# Recognizing helix ends and loops on an aldolase domain

Where helices give way to loops, a protein surface mixes exposed backbone with charged and nonpolar side chains. A binder must make up for the water it displaces from the polar groups while fitting closely against the rest. This problem faces a 66-residue minibinder directed at an HpcH/HpaI aldolase/citrate lyase domain-containing protein from Chloroflexota.

Target sequence: MPELRKNRAKQKLKNGETVIAVSCTDTDMIDFLGSTGSVDVIWIEMEHGEATWSQISDISRACDLWGMTSLVRVNNNDPWLVGRALDRGAQAVLVPHVNTKEEAERLVQGGKYTPEGNRGMFSSRQGLGVPNYITKANEEVMLLALIEDVVAVENLDEILTVDGVDCFMVVPGDLSQSMGPEYLGKPSHPDVEKTIENSMKKIASAGFATGSTAGDNNIERWVLAGGRMFLCSFQGYIQAGLKDLKRKATAAES

Starting binder: MVELGQEYRKEYYKAIEKDPERSKELMREHVKVAAKAVGDDSSEEERERAIKRARELLEEIKEVAS

Predicted complex (target, then binder):
């Protein structure tokens, strides 16, 4: 009898370990990423990307093969979208623009079965062949909320009294726009970064996992602020490696 | 505070299975105290008191969890 698949990223976050997420929908590339042993989460972008509902099952199978957690970012904090992503096979769901405690509670209502929430009961890919899936699912489902508006930052103390959210990520894109027109397009502005850093400290100190988008220039700073969940670009590392290889060849020509 | 917050949440999940009402009360206080411990608006004295209270709350939640 199949056992319920563990959500390794959720377990790592509970243990204070760093989790690296990358965005990808190509299952051949997901196999490669899994083989590296360096990627914990495959981020399925449905808010801003071209990922479709039909792809979730196949992507989640590729993630399961490598013990990576499949995460869907839905385009709206709608309990039906959250439940659907989980039923299709995602182990994690992330909703955008959580600005109030009530909005954080809405995520939990959609993502967890009773008594923690009201996730609708239907066949779920992760539950196939798993005895008593309904009573086990809540332990392995990971729910994430984006803090990406200045109003959410202002409400953070109240938001952080919610039960059932696993991770609050503080990301700079929409946050910088919400801070005023002088910050538009400036996600690395010192004031924006300070806001992210302070919010991470509050989230982590309240006992939640937290994180942001990250790369070589800021991941250490975010870890020191309590961040552990990071969305990173694997394409940038490929680009840098190929660029350096070409540089070495060009330098040798003379 | 980050390590203390992570330990608190680990104990909280054990505690809510045994006494959910008391555990939720303690978590509400922990969130407020943690925010003061790391907040830019807090004086150094306020931070020190908040950290001390956060450690006391950790012992209280551990007792509920035990």
């Amino acid at each position: 009898m199949p056992e319920l698949r563990k959500n390794r990223a959720k377990q790592k976050l509970k243990n204070g370990e760093t989790v690296i997420a990358v965005s990808c929908t190509d299952t051949d590339m997901i196999d490669f990423l899994g083989s590296t042993g360096s990627v914990d989460v495959i981020w399925i972008e449905m808010e801003h990307g071209e990922a479709t509902w039909s792809q979730i099952s196949d992507i989640s199978r590729a993630c399961d093969l490598w013990g990576m957690t499949s995460l869907v970012r839905v385009n709206n904090n709608d309990p039906w979208l959250v439940g659907r992503a989980l039923d299709r096979g995602a182990q994690a769901v992330l909703v955008p623009h959580v600005n109030t405690k009530e909005e954080a509670e809405r995520l939990v209502q959609g993502g967890k079965y009773t008594p923690e929430g009201n996730r609708g009961m239907f066949s779920s890919r992760q539950g196939l062949g798993v005895p008593n899936y309904i009573t086990k699912a809540n332990e392995e489902v990971m729910l994430l909320a984006l803090i990406e508006d200045v109003v959410a930052v202002e409400n953070l103390d109240e938001i952080l009294t919610v039960d059932g959210v696993d991770c609050f990520m503080v990301v700079p894109g929409d946050l910088s726009q919400s801070m005023g027109p002088e910050y538009l397009g400036k996600p690395s502005h010192p004031d924006v970064e300070k806001t992210i850093e302070n919010s991470m400290k509050k989230i982590a100190s309240a006992g939640f996992a937290t994180g942001s988008t990250a790369g070589d220039n800021n991941i250490e700073r975010w870890v020191l602020a309590g961040g552990r969940m990071f969305l990173c670009s694997f394409q940038g590392y490929i680009q840098a490696g190929l660029k350096d290889l070409k540089r070495k060849a060009t330098a040798a020509e003379s | 505070m980050v390590e203390l917050g992570q330990e608190y949440r680990k104990e909280y999940y054990k505690a809510i299975e045994k006494d959910p009402e008391r555990s939720k009360e303690l978590m509400r206080e922990h969130v407020k105290v943690a925010a003061k411990a790391v907040g830019d608006d807090s004086s150094e004295e306020e931070r020190e008191r908040a950290i001390k209270r956060a450690r006391e709350l950790l012992e209280e939640i551990k007792e509920v969890a035990s």

All structures and effects on binding described here are computed predictions, not laboratory measurements. Each design makes one mutation in the baseline, the best binder so far.

## Tyrosine in place of Ala34

Ala34, in the binder's second helix, rests against target Ser205. In this binder, tyrosine here sharply reduces predicted binding. No reliable bound arrangement emerges, possibly because the ring needs more room than this close approach allows. Alanine stays.

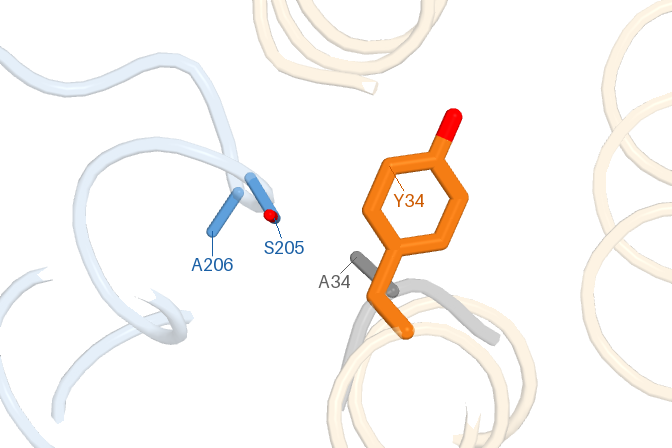
Tyrosine (orange) in place of binder Ala34 (gray), with target Ser205 and Ala206 (blue). Dashes in these pictures mark polar contacts in a single prediction; the text counts only contacts that most of the models share.

## Threonine in place of Met1

The binder's first residue, Met1, also lies against target Ser205. Threonine versus the baseline is a tie in predicted binding. The shorter side chain only grazes target Ala204 and Ser205, suggesting that this terminal contact contributes little. Methionine stays.

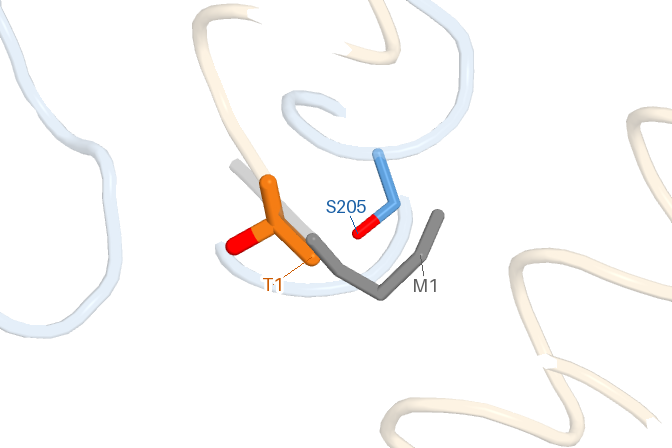
Threonine in place of binder Met1, with target Ser205.

## Leucine in place of Ala34

Leucine enlarges the binder's Ala34 where it meets target Ser205. Predicted binding strength seems lower than for the baseline. Leucine still touches Ser205, and binder Arg9 gains a hydrogen bond to the target's Val162 backbone, but binder Met1 and His30 lose their contacts with Ser205, and binder Val2 leaves target Gly226. The added bulk probably displaces its neighbors, and alanine is retained.

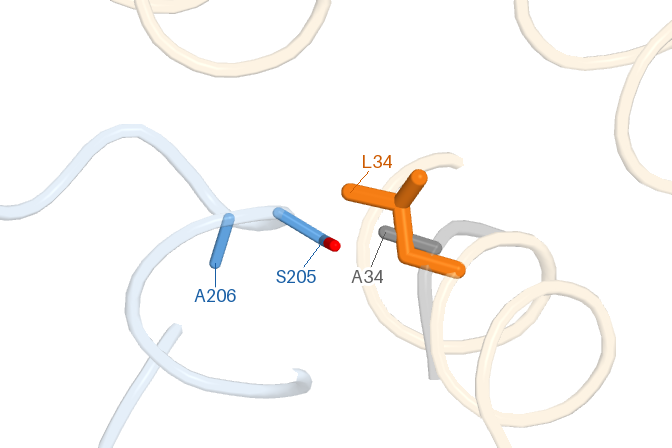
Leucine in place of binder Ala34, with target Ser205 and Ala206.

## Asparagine in place of Val31

Val31, in the binder's second helix, sits against target Leu160 and Thr161. Asparagine here greatly reduces modelled binding. The variant cannot be placed with confidence; a short amide may sacrifice valine's packing without reaching a polar partner. The baseline stands.

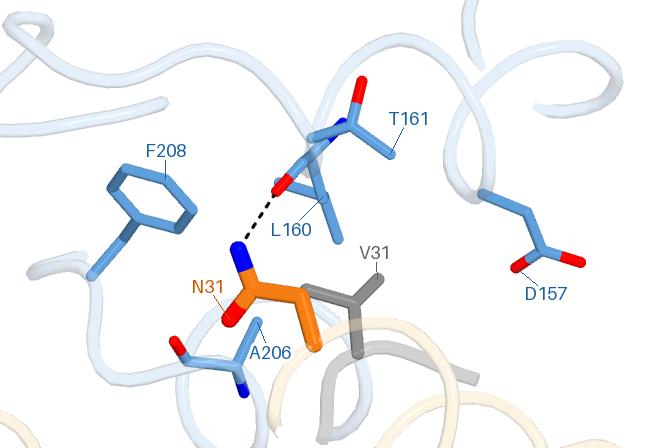
Asparagine in place of binder Val31, with target Asp157, Leu160, Thr161 and Phe208.

## Methionine in place of Val31

Methionine offers a longer, flexible nonpolar chain where binder Val31 meets target Leu160 and Thr161. In predicted binding, the advantage goes to the baseline by a wide margin. There is no dependable complex to interpret, but nonpolar character alone appears insufficient here. The mutation is dropped.

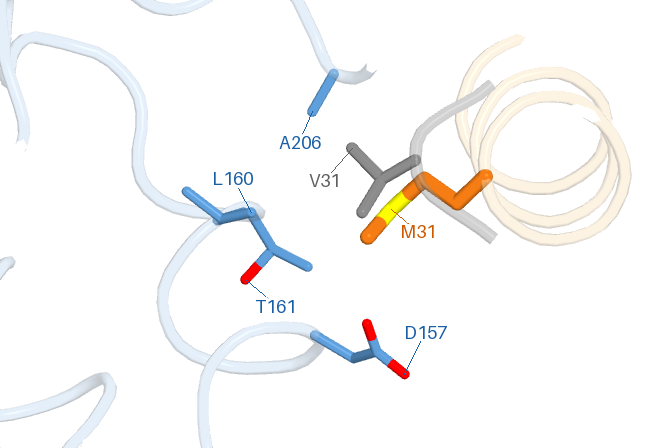
Methionine in place of binder Val31, with target Asp157, Leu160 and Thr161.

## Lysine in place of Arg9

Arg9, in the binder's first helix, lies over target Gly207 and Phe208 and hydrogen-bonds to the Gly207 backbone. Computed binding strength for the lysine variant seems level with the baseline. Lysine keeps only the packing against Gly207, while binder Tyr13 gains contact with target Lys14, which may offset the loss. Arginine stays.

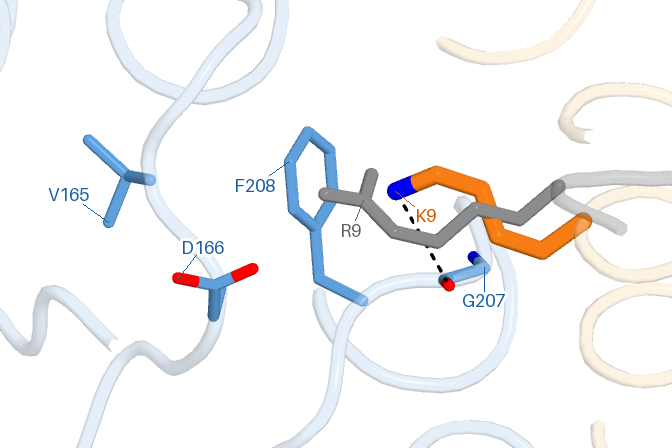
Lysine in place of binder Arg9, with target Asp166, Gly207 and Phe208.

## Tryptophan in place of His30

His30, in the binder's second helix, hydrogen-bonds to the backbone of target Ser205 and touches Ala206. In this binder, tryptophan boosts predicted binding. The bond to Ser205 persists, as suits another ring with an NH donor, while binder Val2 loses contact with target Gly226. These contacts do not explain the gain. Trp30 enters the baseline.

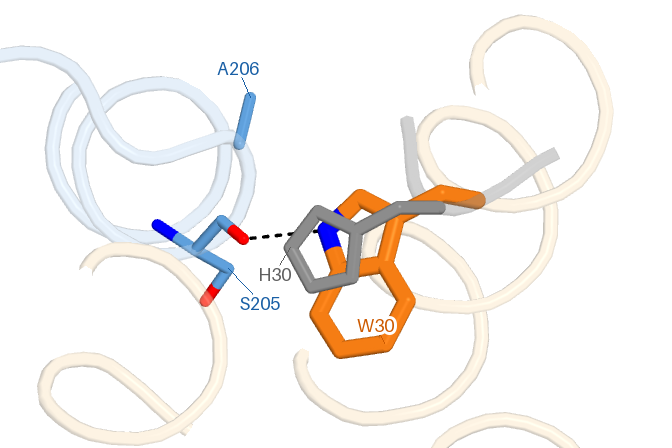
Tryptophan in place of binder His30, with target Ser205 and Ala206.

## Valine in place of Arg9

Binder Arg9 now hydrogen-bonds to the backbone of target Leu160, Val162 and Ala206 while touching Gly207 and Phe208. Valine versus the baseline gives a large predicted advantage to the baseline. Valine reaches only Gly207. Binder Trp30 moves its hydrogen bond from target Ser205 to Ala206, and binder Met27 meets target Phe208. The likely cost is the loss of a long, charged donor, and arginine remains.

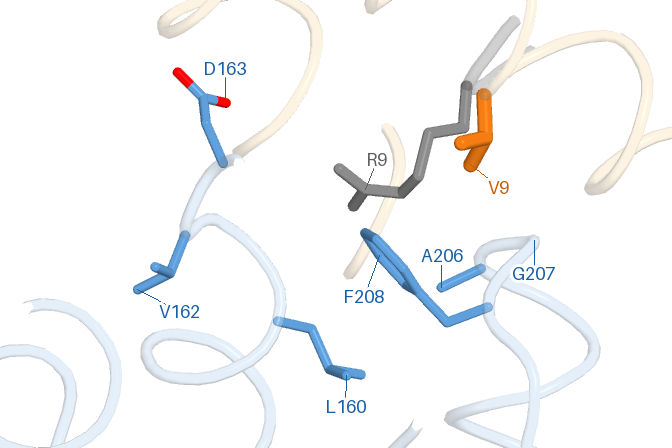
Valine in place of binder Arg9, with target Leu160, Val162, Ala206 and Gly207.

## Proline in place of Arg9

Proline removes the same links from binder Arg9 to the backbone of target Leu160, Val162 and Ala206. Predicted binding strength seems far lower than for the baseline. The binder's placement becomes uncertain; proline donates no hydrogen bonds and may also distort the first helix. It is not kept.

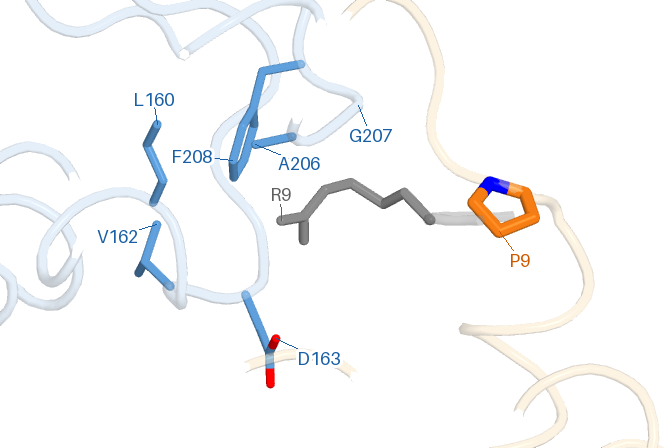
Proline in place of binder Arg9, overlaid on the baseline's pose, with target Leu160, Val162, Ala206 and Gly207.

## Arginine in place of Val31

In the current baseline, binder Val31 touches target Asp157, Leu160 and Thr161. Arginine here boosts predicted binding. It forms a salt bridge with target Asp163 and lies along Ala206 and Phe208, so the benefit plausibly comes from a chain that both packs and delivers a charge to the carboxylate.

The binder also shifts. Its Val2 trades target Ala204 for Lys201 and bonds through its own backbone to Ser205. Binder Gln6 gains a hydrogen bond to the target's Gly226 backbone, while binder Arg9 releases target Leu160 and Ala206. Arg31 is carried forward with Trp30.

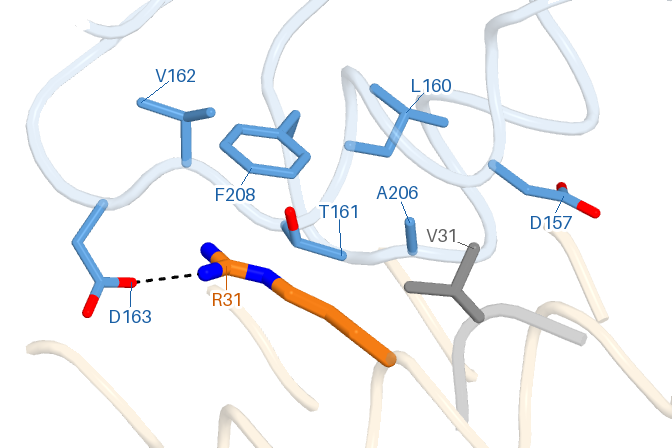
Arginine in place of binder Val31, with target Leu160, Thr161, Asp163, Ala206 and Phe208.

## Valine in place of Arg9, alongside Arg31

After the shift, binder Arg9 hydrogen-bonds to the backbone of target Leu13 and spans Gly207, Phe208 and Ala209. With valine set against this baseline, predicted binding favors the baseline. Valine again touches only Gly207. The penalty is smaller than before, perhaps because binder Arg31 now shares the anchoring. Arg9 stays.

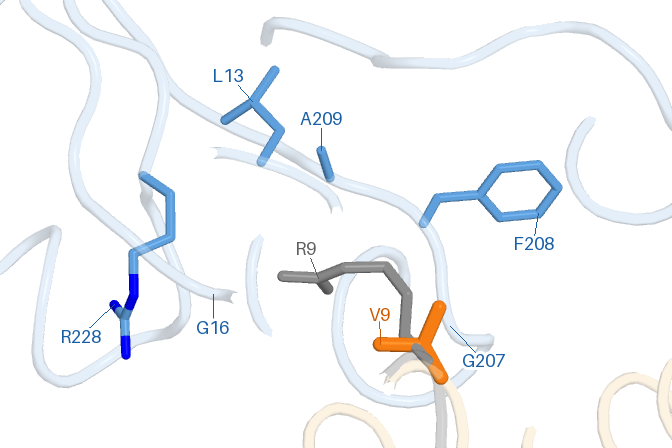
Valine in place of binder Arg9, with target Leu13, Gly207, Phe208 and Ala209.

## Tryptophan in place of Met27

Met27, in the binder's second helix, only brushes target Ala206 and Gly207. Modelled binding strength for the tryptophan variant seems higher than for the baseline. The indole covers target Gly207 and Phe208 and hydrogen-bonds to the Ala206 backbone; a flat ring bearing a donor probably suits this exposed stretch of main chain. Binder Arg28 also gains a salt bridge to target Asp163, and binder Arg31 gains bonds to the backbone of target Leu160 and Thr161. Trp27 joins the baseline.

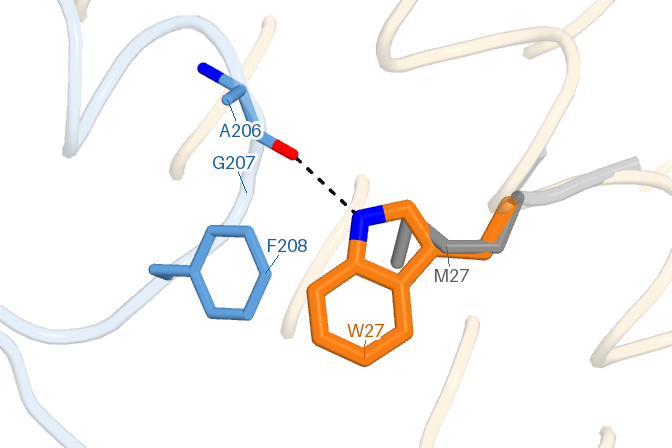
Tryptophan in place of binder Met27, with target Ala206, Gly207 and Phe208.

## Lysine in place of Arg31

Binder Arg31 now bonds to the backbone of target Leu160, Thr161 and Val162, pairs with Asp163, and touches Ala206 and Phe208. Lysine here sharply reduces predicted binding. It keeps the salt bridge and the Thr161 bond but loses the bonds to Leu160 and Val162, and binder Arg28 parts from Asp163. Charge alone seems inadequate: arginine's broad guanidinium can span acceptors that a compact ammonium cannot. Arg31 stays.

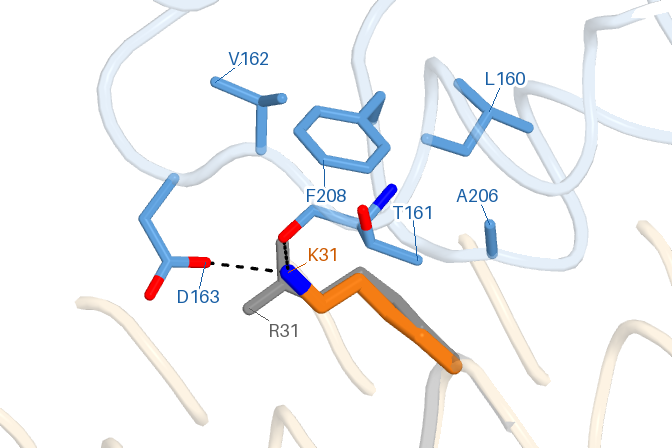
Lysine in place of binder Arg31, with target Leu160, Thr161, Val162 and Asp163.

## Histidine in place of Trp30

This mutation restores histidine where binder Trp30 bonds to the target's Ser205 backbone and touches Ala206. Against the baseline, the computed result is a tie. Histidine makes the same contacts, and binder Arg9 adds a bond to the backbone of target Asp166. Tryptophan's earlier advantage apparently depends on its surroundings, though it remains in the baseline.

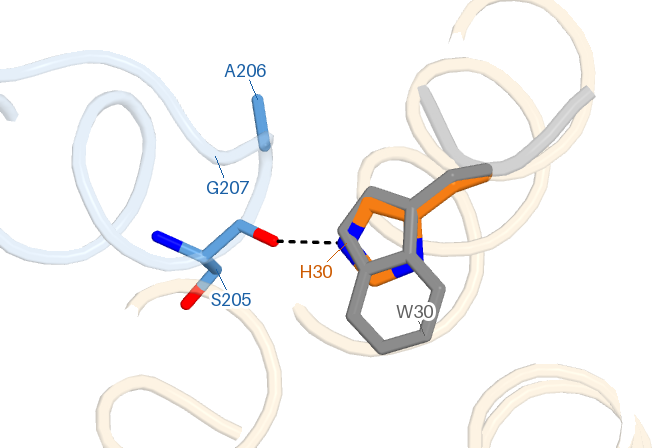
Histidine in place of binder Trp30, with target Ser205, Ala206 and Gly207.

## Leucine in place of Gln6

Gln6, in the binder's first helix, hydrogen-bonds to the backbone of target Gly226. Predicted binding strength with leucine seems level with the baseline. Leucine leans on target Arg228, and binder Val2 meets target Ala225, so new packing may balance the lost bond. Glutamine is retained.

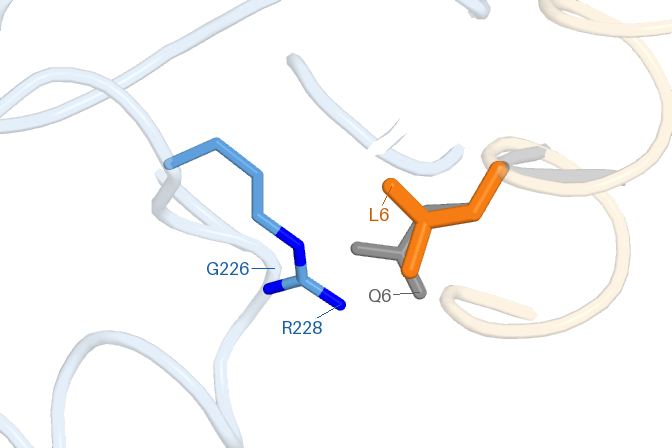
Leucine in place of binder Gln6, with target Gly226 and Arg228.

## Aspartate in place of Tyr13

Tyr13, in the binder's first helix, rests against target Lys14. In this binder, aspartate greatly reduces predicted binding. It still touches Lys14 but forms no salt bridge. Binder Arg9 loses target Leu13 and Phe208, and binder Trp27 redirects its hydrogen bond from target Ala206 to Asp163, although binder Val2 gains some packing. A small, strongly hydrated acid probably cannot support the interface as a ring does. Tyrosine stays.

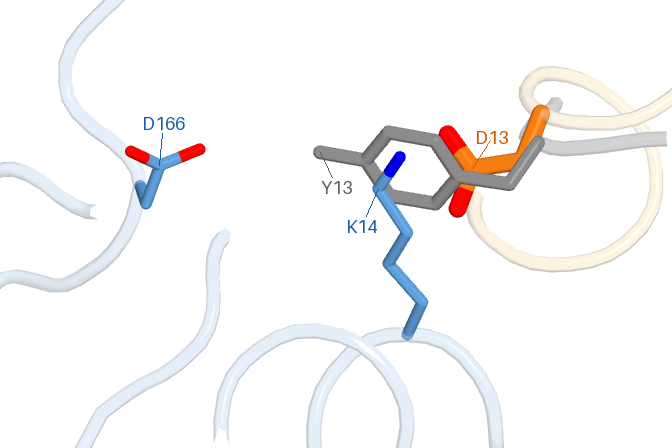
Aspartate in place of binder Tyr13, with target Lys14 and Asp166.

## Phenylalanine in place of Tyr13

Phenylalanine removes only the hydroxyl from binder Tyr13, the neighbor of target Lys14. Variant and baseline tie in predicted binding. The Lys14 contact survives, suggesting that the ring matters and the hydroxyl is dispensable. The baseline is unchanged.

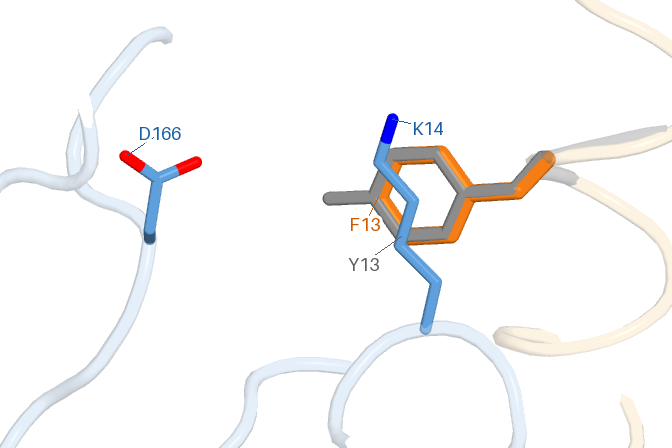
Phenylalanine in place of binder Tyr13, with target Lys14 and Asp166.

## Arginine in place of Lys10

Lys10, in the binder's first helix, contacts target Asn15. Expected binding strength for the arginine variant seems level with the baseline. Arginine touches the same residue without adding a hydrogen bond, so its extra donors apparently go unused. Lysine stays.

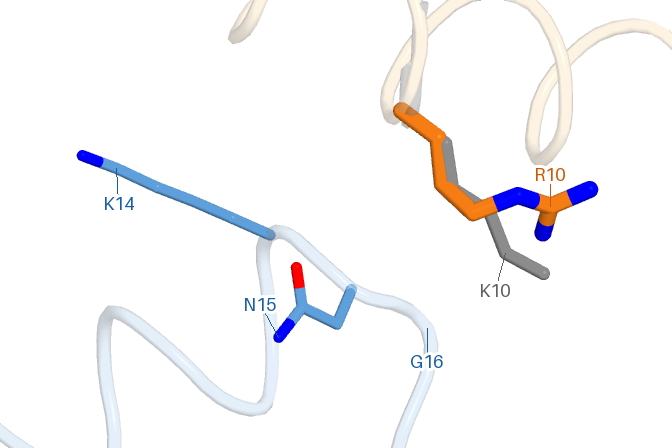
Arginine in place of binder Lys10, with target Lys14, Asn15 and Gly16.

## The binder with Trp27, Trp30 and Arg31

The best design overall carries tryptophan in place of both Met27 and His30, and arginine in place of Val31. It is predicted to bind far better than the starting binder, with a confidently modelled interface.

Final binder: MVELGQEYRKEYYKAIEKDPERSKELWREWRKVAAKAVGDDSSEEERERAIKRARELLEEIKEVAS

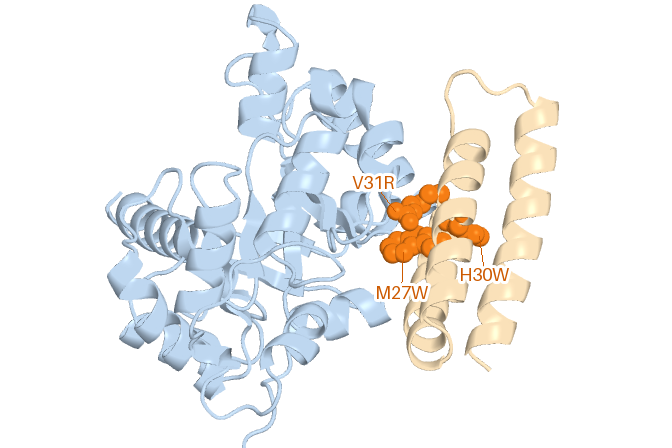
The whole final complex, with the target pale blue, the binder pale orange and the side chains that differ from the start as orange spheres.

## What this target wants from a binder

The predictions favor side chains that donate hydrogen bonds to the target's exposed backbone while packing beside it. On the binder's second helix, position 31 calls for arginine, which reaches both target Asp163 and the backbone from Leu160 to Val162. Binder position 27 favors tryptophan over the target's Gly207 and Phe208. Binder position 30 suits a ring that donates to the target's Ser205 backbone, with histidine and tryptophan comparable once Trp27 and Arg31 are present.

On the binder's first helix, position 9 favors a long, positive side chain: arginine, or lysine in the starting context where it is tested. Binder position 13 favors an aromatic ring against target Lys14, while binder positions 1, 6 and 10 each tolerate the substitution tried.

The predictions disfavor bulk at binder position 34, valine or proline at 9, aspartate at 13, and asparagine, methionine or lysine at 31. Opposite charge alone appears to be a poor guide on this surface, where reach, shape and the placement of donors also count.